Q: A single tryptophan sits on a strand of this site, in a surface rich in acidic residues. The target is a lipocalin-like domain-containing protein from Planctomycetia, and the binder is an antibody Fv.

Target: MAIYVGIWKINEDDQYATYEFGPNEDRVGVVRVAKEDGSTEVITEVPDDEKRAYSPCARRKLLLHWRKQEFPDKTCFAS

Starting binder: VH: QVQLQQSGAELVKPGASVKLSCKASGYTFTDRRIYWVKQRPGQGLEWIGEIDPEDGEANFNEKFKSKATLTVDKSSSTAYMQLSSLTSEDSAVYYCTRGPFLVYWGQGTLVTVSA VL: DIQMTQSPASLSVSVGETVTITCRASENINKHLAWYQQKQGKSPQLLVYAASYLFDGVPSRFSGSGSGTQYSLKINSLQSEDFGSYYCQHKPGSTITFGGGTKLEIK

In silico complex, binder last:
Amino acid sequence: MAIYVGIWKINEDDQYATYEFGPNEDRVGVVRVAKEDGSTEVITEVPDDEKRAYSPCARRKLLLHWRKQEFPDKTCFAS
Amino acid sequence: QVQLQQSGAELVKPGASVKLSCKASGYTFTDRRIYWVKQRPGQGLEWIGEIDPEDGEANFNEKFKSKATLTVDKSSSTAYMQLSSLTSEDSAVYYCTRGPFLVYWGQGTLVTVSA
Amino acid sequence: DIQMTQSPASLSVSVGETVTITCRASENINKHLAWYQQKQGKSPQLLVYAASYLFDGVPSRFSGSGSGTQYSLKINSLQSEDFGSYYCQHKPGSTITFGGGTKLEIK
């Protein structure tokens, strides 16, 4: 099964980059990545995502960007 | 340095139509939806609808489906909202805004419908 | 559709006071809530996202809290530049819902 997760930056400071994520802009959760160590924290899950299909994809993609020392304005996970 | 620059104030007669513009800059226009919001004098904020510039698909608040038409012009990075069959109820400031969480707002366009 | 009931509708206060504005959702919105400030004659500006996270550049005297159906915006030691209108906002699925607003006026 193919999955698409859009990932859009809300906010960024010296400690965190914070993103909306979801199947589209109308249905989003919030996640952040710590600049110090690449750890991710899901702040809110995507609405009506009982299986939590989207947050693992967003966390994985943001970790990959962190390993490159980048925090793009927009990115996505597609499989 | 995202900016949404809206067209100037409009003074129009009842029954006419008006087309408002929202020129986006500082980002890739097709990457984000544009949302439209109405605010009558002394009143709160009311969502009208949204458009995806990538494919031109629009979604509307049911209240505005017959009132508003949303379009985009990719070549000029501009979103448009046409309001038809204007009445005094349509006199308001109209905003365009962009996600996430509607962080970026245009300056608003005042529409005054007067006989 | 989810309804957002914001209170109070208006509030008259002095500089230095602490203000709390509330927003009640008709159903659980799971912290998918934002707060906006709108100064007279200006467009709204984001203050808080995800119920409690301050947007960049927002003074720390602002704080958001809440969960489920009940949410609050608190302004500690109110400053003269804080007067204006405040709106809560929820954006689940294909609709965007604003609270009715709170007008904060100088006493």

How should the comparisons be read?

A: The structures and outcomes are all predictions, with no measured affinities behind them. Each mutant is built on the best design so far, the incumbent, and compared with it. H: and L: mark the binder's heavy and light chains, numbered sequentially along each, and unprefixed residues are the target's.

Q: What does L: asparagine 30 to aspartate do in CDR-L1?

A: It ranks better and becomes the incumbent. Either side chain only grazes Thr44, so local contacts do not explain the gain. Elsewhere, H:Tyr35 gains a hydrogen bond to Glu25.

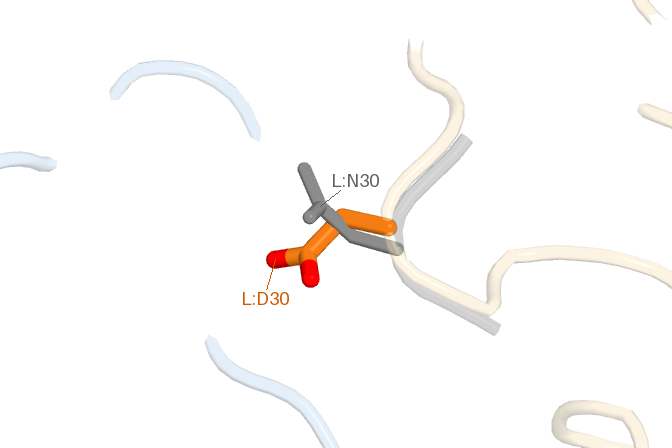
L: asparagine 30 to aspartate, with no target residue near enough to draw; close-ups show old side chains in gray, new ones in orange and target residues in blue. These views use one predicted model apiece and draw its polar contacts as dashes; a bond that most other predictions lack is treated as absent in the text.

Q: And L: tyrosine 49 to asparagine, in the framework?

A: This mutant ranks far worse. The tyrosine rests against Ile10 and Thr18, whereas the mutant cannot be placed reliably on the target. A small amide probably cannot replace the ring's broad packing surface.

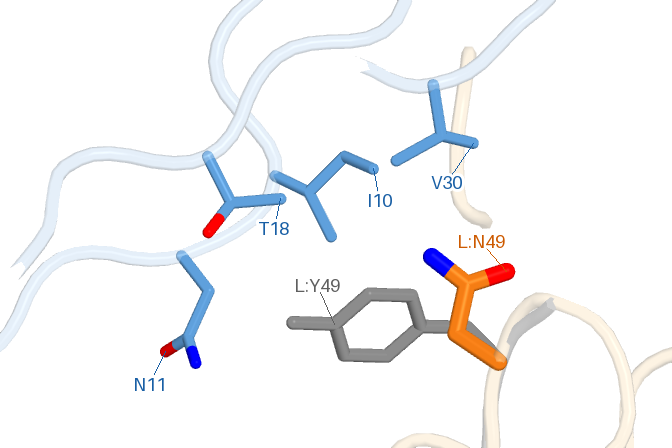
L: asparagine 49 in place of tyrosine, laid onto the earlier pose beside Ile10, Asn11, Thr18 and Val30.

Q: How does H: aspartate 31 to serine fare in CDR-H1?

A: It is predicted to weaken binding. Although close to the like-charged Asp73, the aspartate packs against Lys74 and hydrogen-bonds to Trp8 through its backbone. Serine only brushes the target, and the hydrogen bonds from H:Arg32 to the Asp73 backbone and from H:Tyr35 to Glu25 disappear, suggesting a looser loop.

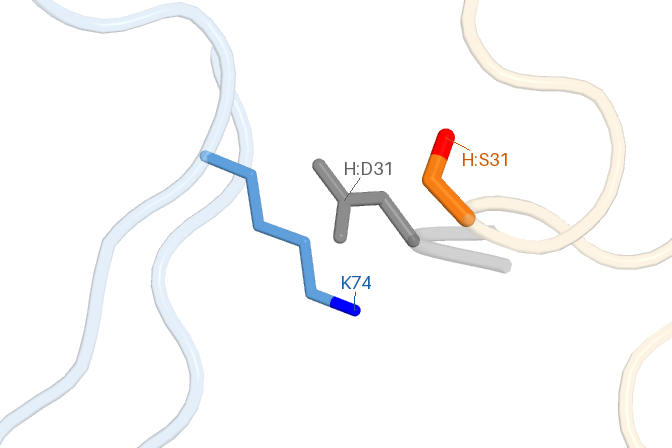
H: aspartate 31 to serine, beside Lys74.

Q: What about H: aspartate 31 to valine together with L: phenylalanine 55 to leucine, in CDR-L2?

A: The predicted effect is strongly negative. The pair removes an acid beside Lys74 and a ring lying against Ile10 and Asn11. No dependable pose emerges, and the blame cannot be assigned to either substitution.

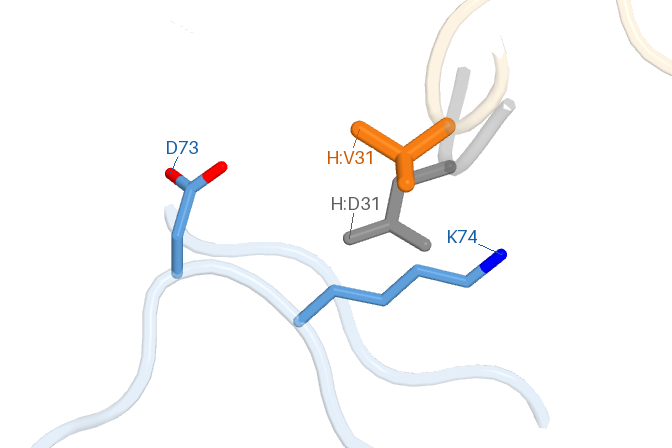
H: aspartate 31 to valine, near Asp73 and Lys74.

Q: What happens with L: alanine 50 to leucine, also in CDR-L2?

A: It ranks much lower. Alanine sits just at the edge of Val30, Ile43 and Thr44, and with leucine the binding position becomes uncertain. There may be too little room for a larger side chain.

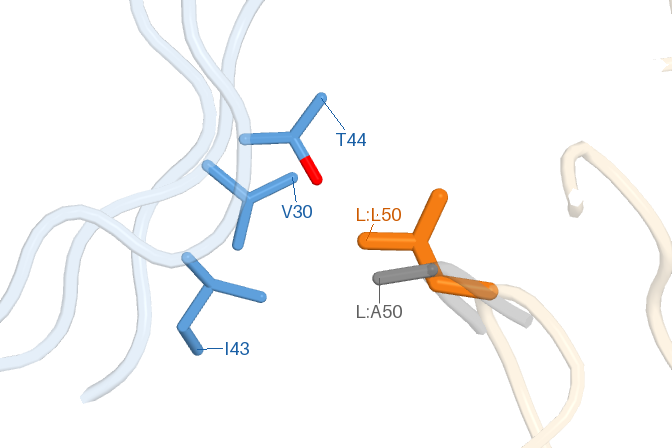
L: alanine 50 to leucine, facing Val30, Ile43 and Thr44.

Q: Take H: arginine 33 to tyrosine in CDR-H1, with L: proline 92 to tyrosine in CDR-L3.

A: The pair is predicted to be helpful, and both enter the incumbent. H:Tyr33 gives up the arginine's salt bridge to Asp26 but keeps the packing and backbone hydrogen bond with Glu25. Where the proline hardly reaches Asp26, L:Tyr92 lies against Pro47, a favorable partner for an aromatic ring. H:Asp31 also trades its bond to Trp8 for a salt bridge with Lys74. This comparison cannot divide the credit.

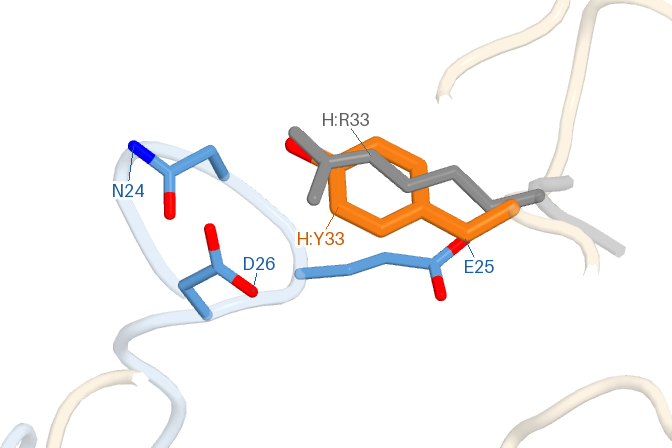
H: arginine 33 to tyrosine, beside Asn24, Glu25 and Asp26.

Q: What does L: tyrosine 49 to glutamate give?

A: A mutant that ranks far lower. The ring's packing against Ile10, Asn11 and Thr18 dwindles to a light touch, while L:Asp56 loses its backbone hydrogen bond to Asn11 and sits near the like-charged Asp13. A carboxylate seems a poor cover for this uncharged patch.

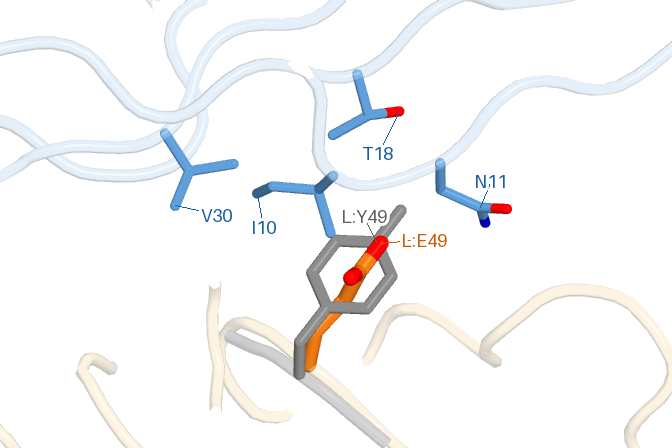
L: tyrosine 49 to glutamate, with Ile10, Asn11, Thr18 and Val30.

Q: And L: leucine 54 to phenylalanine, in CDR-L2?

A: It is predicted to be harmless, with no gain, so the incumbent stays. Both residues hydrogen-bond to Asn11 through the backbone, which probably explains why the side chain matters little.

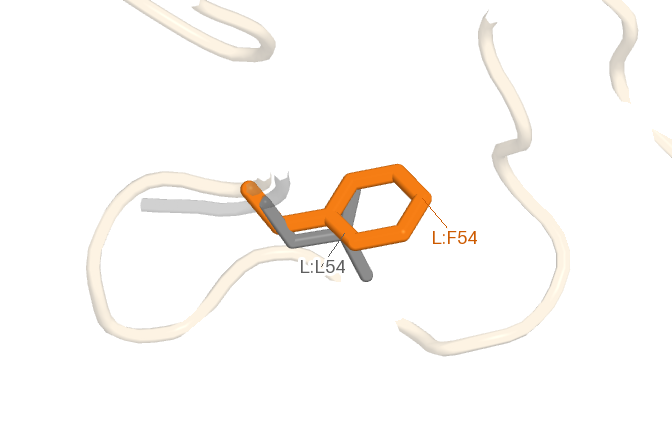
L: leucine 54 to phenylalanine, with no target residue within drawing range.

Q: Suppose H: aspartate 31 to alanine is combined with L: aspartate 56 to histidine, in CDR-L2.

A: The ranking is about the same, and neither is kept. H:Ala31 loses the Lys74 contacts but makes a backbone hydrogen bond to Trp8. L:His56 keeps the backbone bond to Asn11 and adds packing against Asp13. Gains and losses may cancel, but neither acid appears essential.

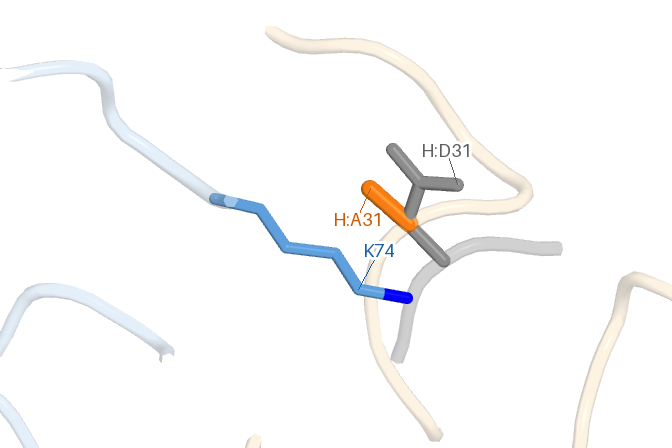
H: aspartate 31 to alanine, next to Lys74.

Q: What about H: proline 100 to aspartate in CDR-H3, plus L: tyrosine 49 to threonine?

A: Together they are predicted to weaken binding greatly. In the incumbent, the proline packs against Ile10 and Glu20 and the tyrosine covers Ile10, Asn11 and Thr18; the mutant has no trustworthy pose. Either an acid near Glu20 or the missing ring could be responsible.

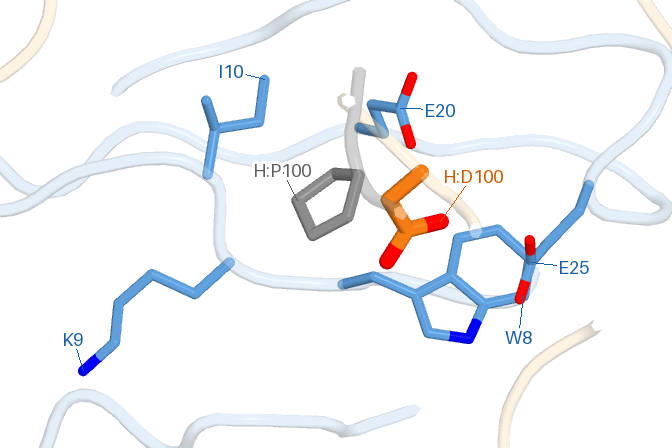
H: aspartate 100 in place of proline, laid onto the earlier pose among Trp8, Lys9, Ile10, Glu20 and Glu25.

Q: How do H: aspartate 31 to threonine and H: arginine 32 to phenylalanine fare together in CDR-H1?

A: They rank about level with the incumbent, which remains. H:Thr31 still packs against Lys74, exchanging the salt bridge for a backbone hydrogen bond to Trp8. H:Phe32 keeps the arginine's packing against Trp8 and also reaches Asp73 and Lys74. In this pairing, a large flat side chain seems to serve as well as a positive one.

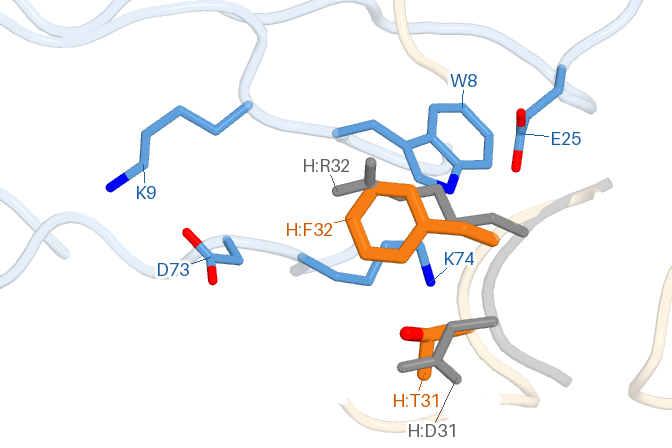
H: aspartate 31 to threonine and H: arginine 32 to phenylalanine, with Trp8, Lys9, Glu25, Asp73 and Lys74.

Q: And H: arginine 32 to aspartate alone?

A: That is predicted to be harmful. The packing against Trp8 goes, and the new carboxylate lies close to Glu25. Lost surface and charge repulsion may both contribute.

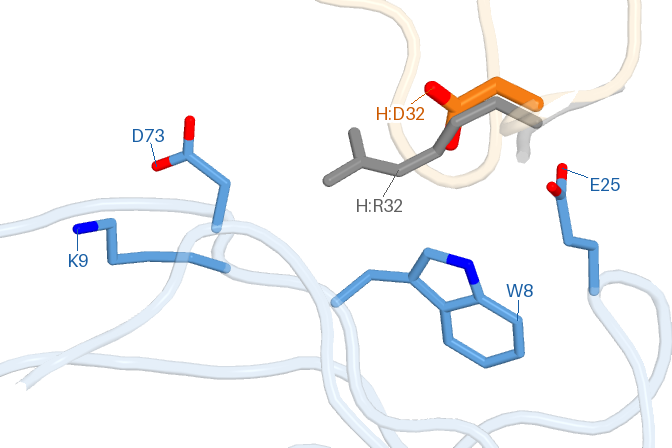
H: arginine 32 to aspartate, near Trp8, Lys9, Glu25 and Asp73.

Q: What follows from H: tyrosine 33 to lysine?

A: The mutant ranks worse. Lysine preserves the Glu25 contacts and restores a salt bridge to Asp26, but L:Tyr92 no longer packs against Pro47. With only position 33 changed, this favors tyrosine over lysine, perhaps because an exposed salt bridge is worth less than the packing that the ring supports.

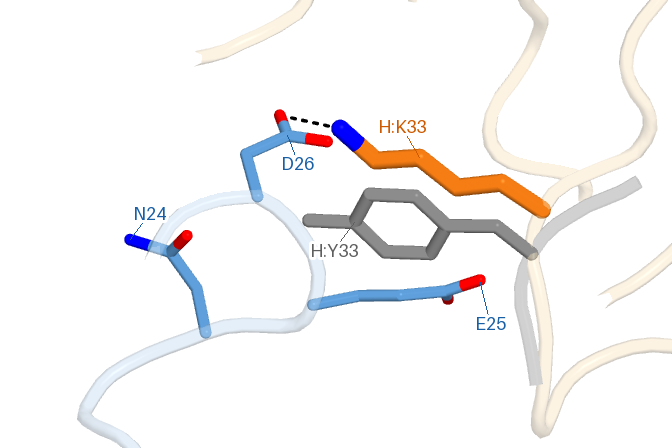
H: tyrosine 33 to lysine, alongside Asn24, Glu25 and Asp26.

Q: Consider H: proline 100 to valine with L: tyrosine 49 to leucine.

A: The predicted effect is negative, and the binder shifts on the target. H:Val100 leaves Ile10 to pack against Glu25 and Val28, with a backbone hydrogen bond to Glu20. L:Leu49 moves from the tyrosine's patch to Val30 and Ile43, and H:Tyr35 loses its bond to Glu25. Hydrophobic character alone apparently does not preserve the fit, though the two effects cannot be separated.

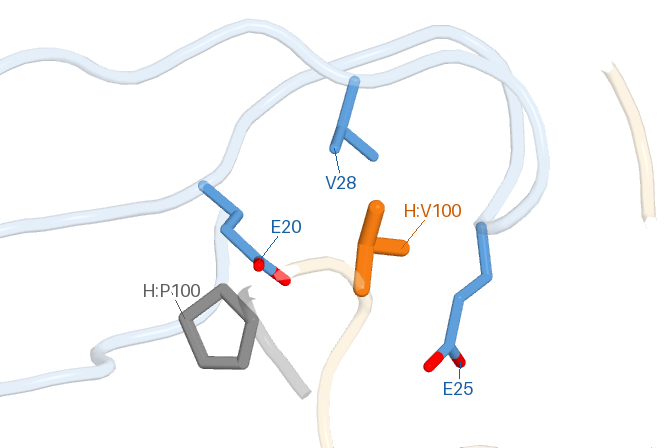
H: proline 100 to valine, with the old binder laid onto the new pose near Glu20, Glu25 and Val28.

Q: What about H: tyrosine 35 to phenylalanine in CDR-H1, with L: tyrosine 49 to glycine?

A: This pair ranks far worse. Phenylalanine lacks the hydroxyl that bonds to Glu25, and glycine makes no lasting contact in place of the ring. The single substitutions at L:Tyr49 suggest that losing that ring could suffice, so the hydroxyl's value remains uncertain.

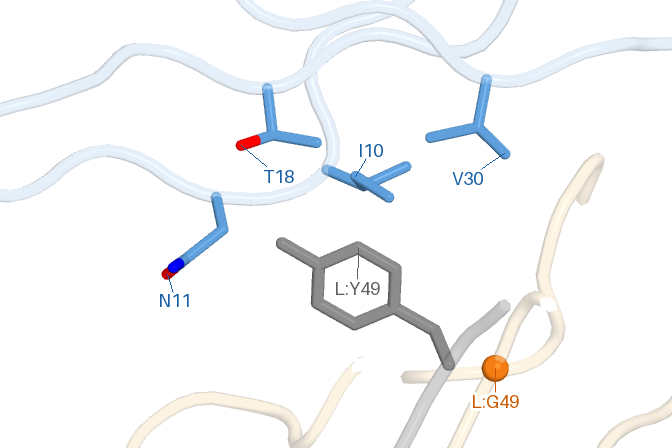
L: tyrosine 49 to glycine, opposite Ile10, Asn11, Thr18 and Val30.

Q: And H: phenylalanine 101 to tyrosine in CDR-H3, with L: serine 94 to threonine in CDR-L3?

A: They are predicted to strengthen binding, and both are carried forward. H:Tyr101 keeps the packing against Ile10 and Glu20, loses Val30, and adds a hydrogen bond to Glu20 through its backbone rather than its new hydroxyl. L:Thr94, a methyl group larger, packs against Asp26 where serine only skims it. H:Asp31 again swaps its Lys74 salt bridge for the bond to Trp8, and L:Tyr49 gains a hydrogen bond to Asn11. Either substitution, or both, may account for the gain.

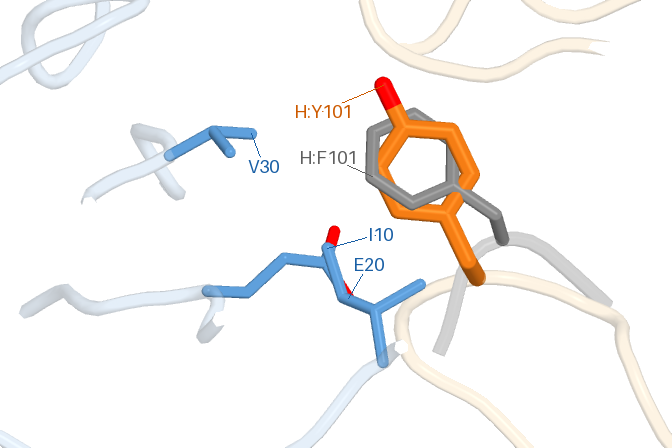
H: phenylalanine 101 to tyrosine, with Ile10, Glu20 and Val30.

Q: Which design is best overall?

A: That last mutant, which ranks far better than the start and has a confidently predicted interface. It carries L:Asp30, H:Tyr33, L:Tyr92, H:Tyr101 and L:Thr94.

Final binder: VH: QVQLQQSGAELVKPGASVKLSCKASGYTFTDRYIYWVKQRPGQGLEWIGEIDPEDGEANFNEKFKSKATLTVDKSSSTAYMQLSSLTSEDSAVYYCTRGPYLVYWGQGTLVTVSA VL: DIQMTQSPASLSVSVGETVTITCRASENIDKHLAWYQQKQGKSPQLLVYAASYLFDGVPSRFSGSGSGTQYSLKINSLQSEDFGSYYCQHKYGTTITFGGGTKLEIK

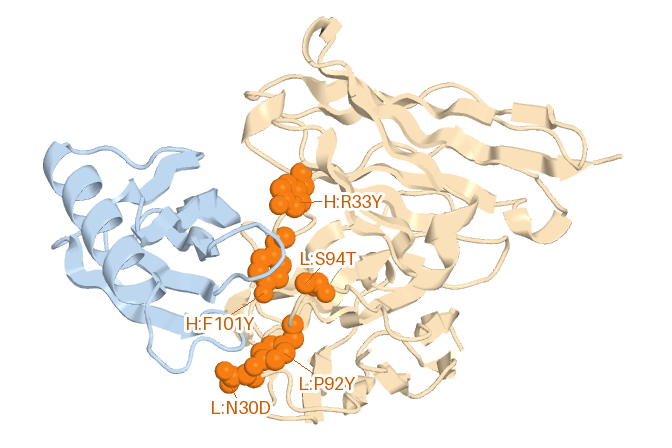
The whole final complex, with the target in pale blue, the binder in pale orange and the side chains that differ from the start as orange spheres.

Q: What does this target want from a binder?

A: The predictions favor aromatic packing, even on this acidic surface. The clearest case is L:Tyr49 over Ile10, Asn11 and Thr18, since every mutant that replaces it ranks lower. They also favor a large side chain at H:32 against Trp8, H:Tyr33 at Glu25, and a small residue at L:50.

The best design also has H:Pro100 and H:Tyr101 at Glu20, H:Tyr35 bonded to Glu25, L:Tyr92 against Pro47 and L:Thr94 against Asp26, though none of these is tested alone. L:Asp30 is favored for unclear reasons. L:54 tolerates phenylalanine, and H:31 and L:56 tolerate some paired changes.

The predictions argue against an acid at H:32 or L:49, added bulk at L:50, serine at H:31, and giving up H:Tyr33 for a salt bridge to Asp26.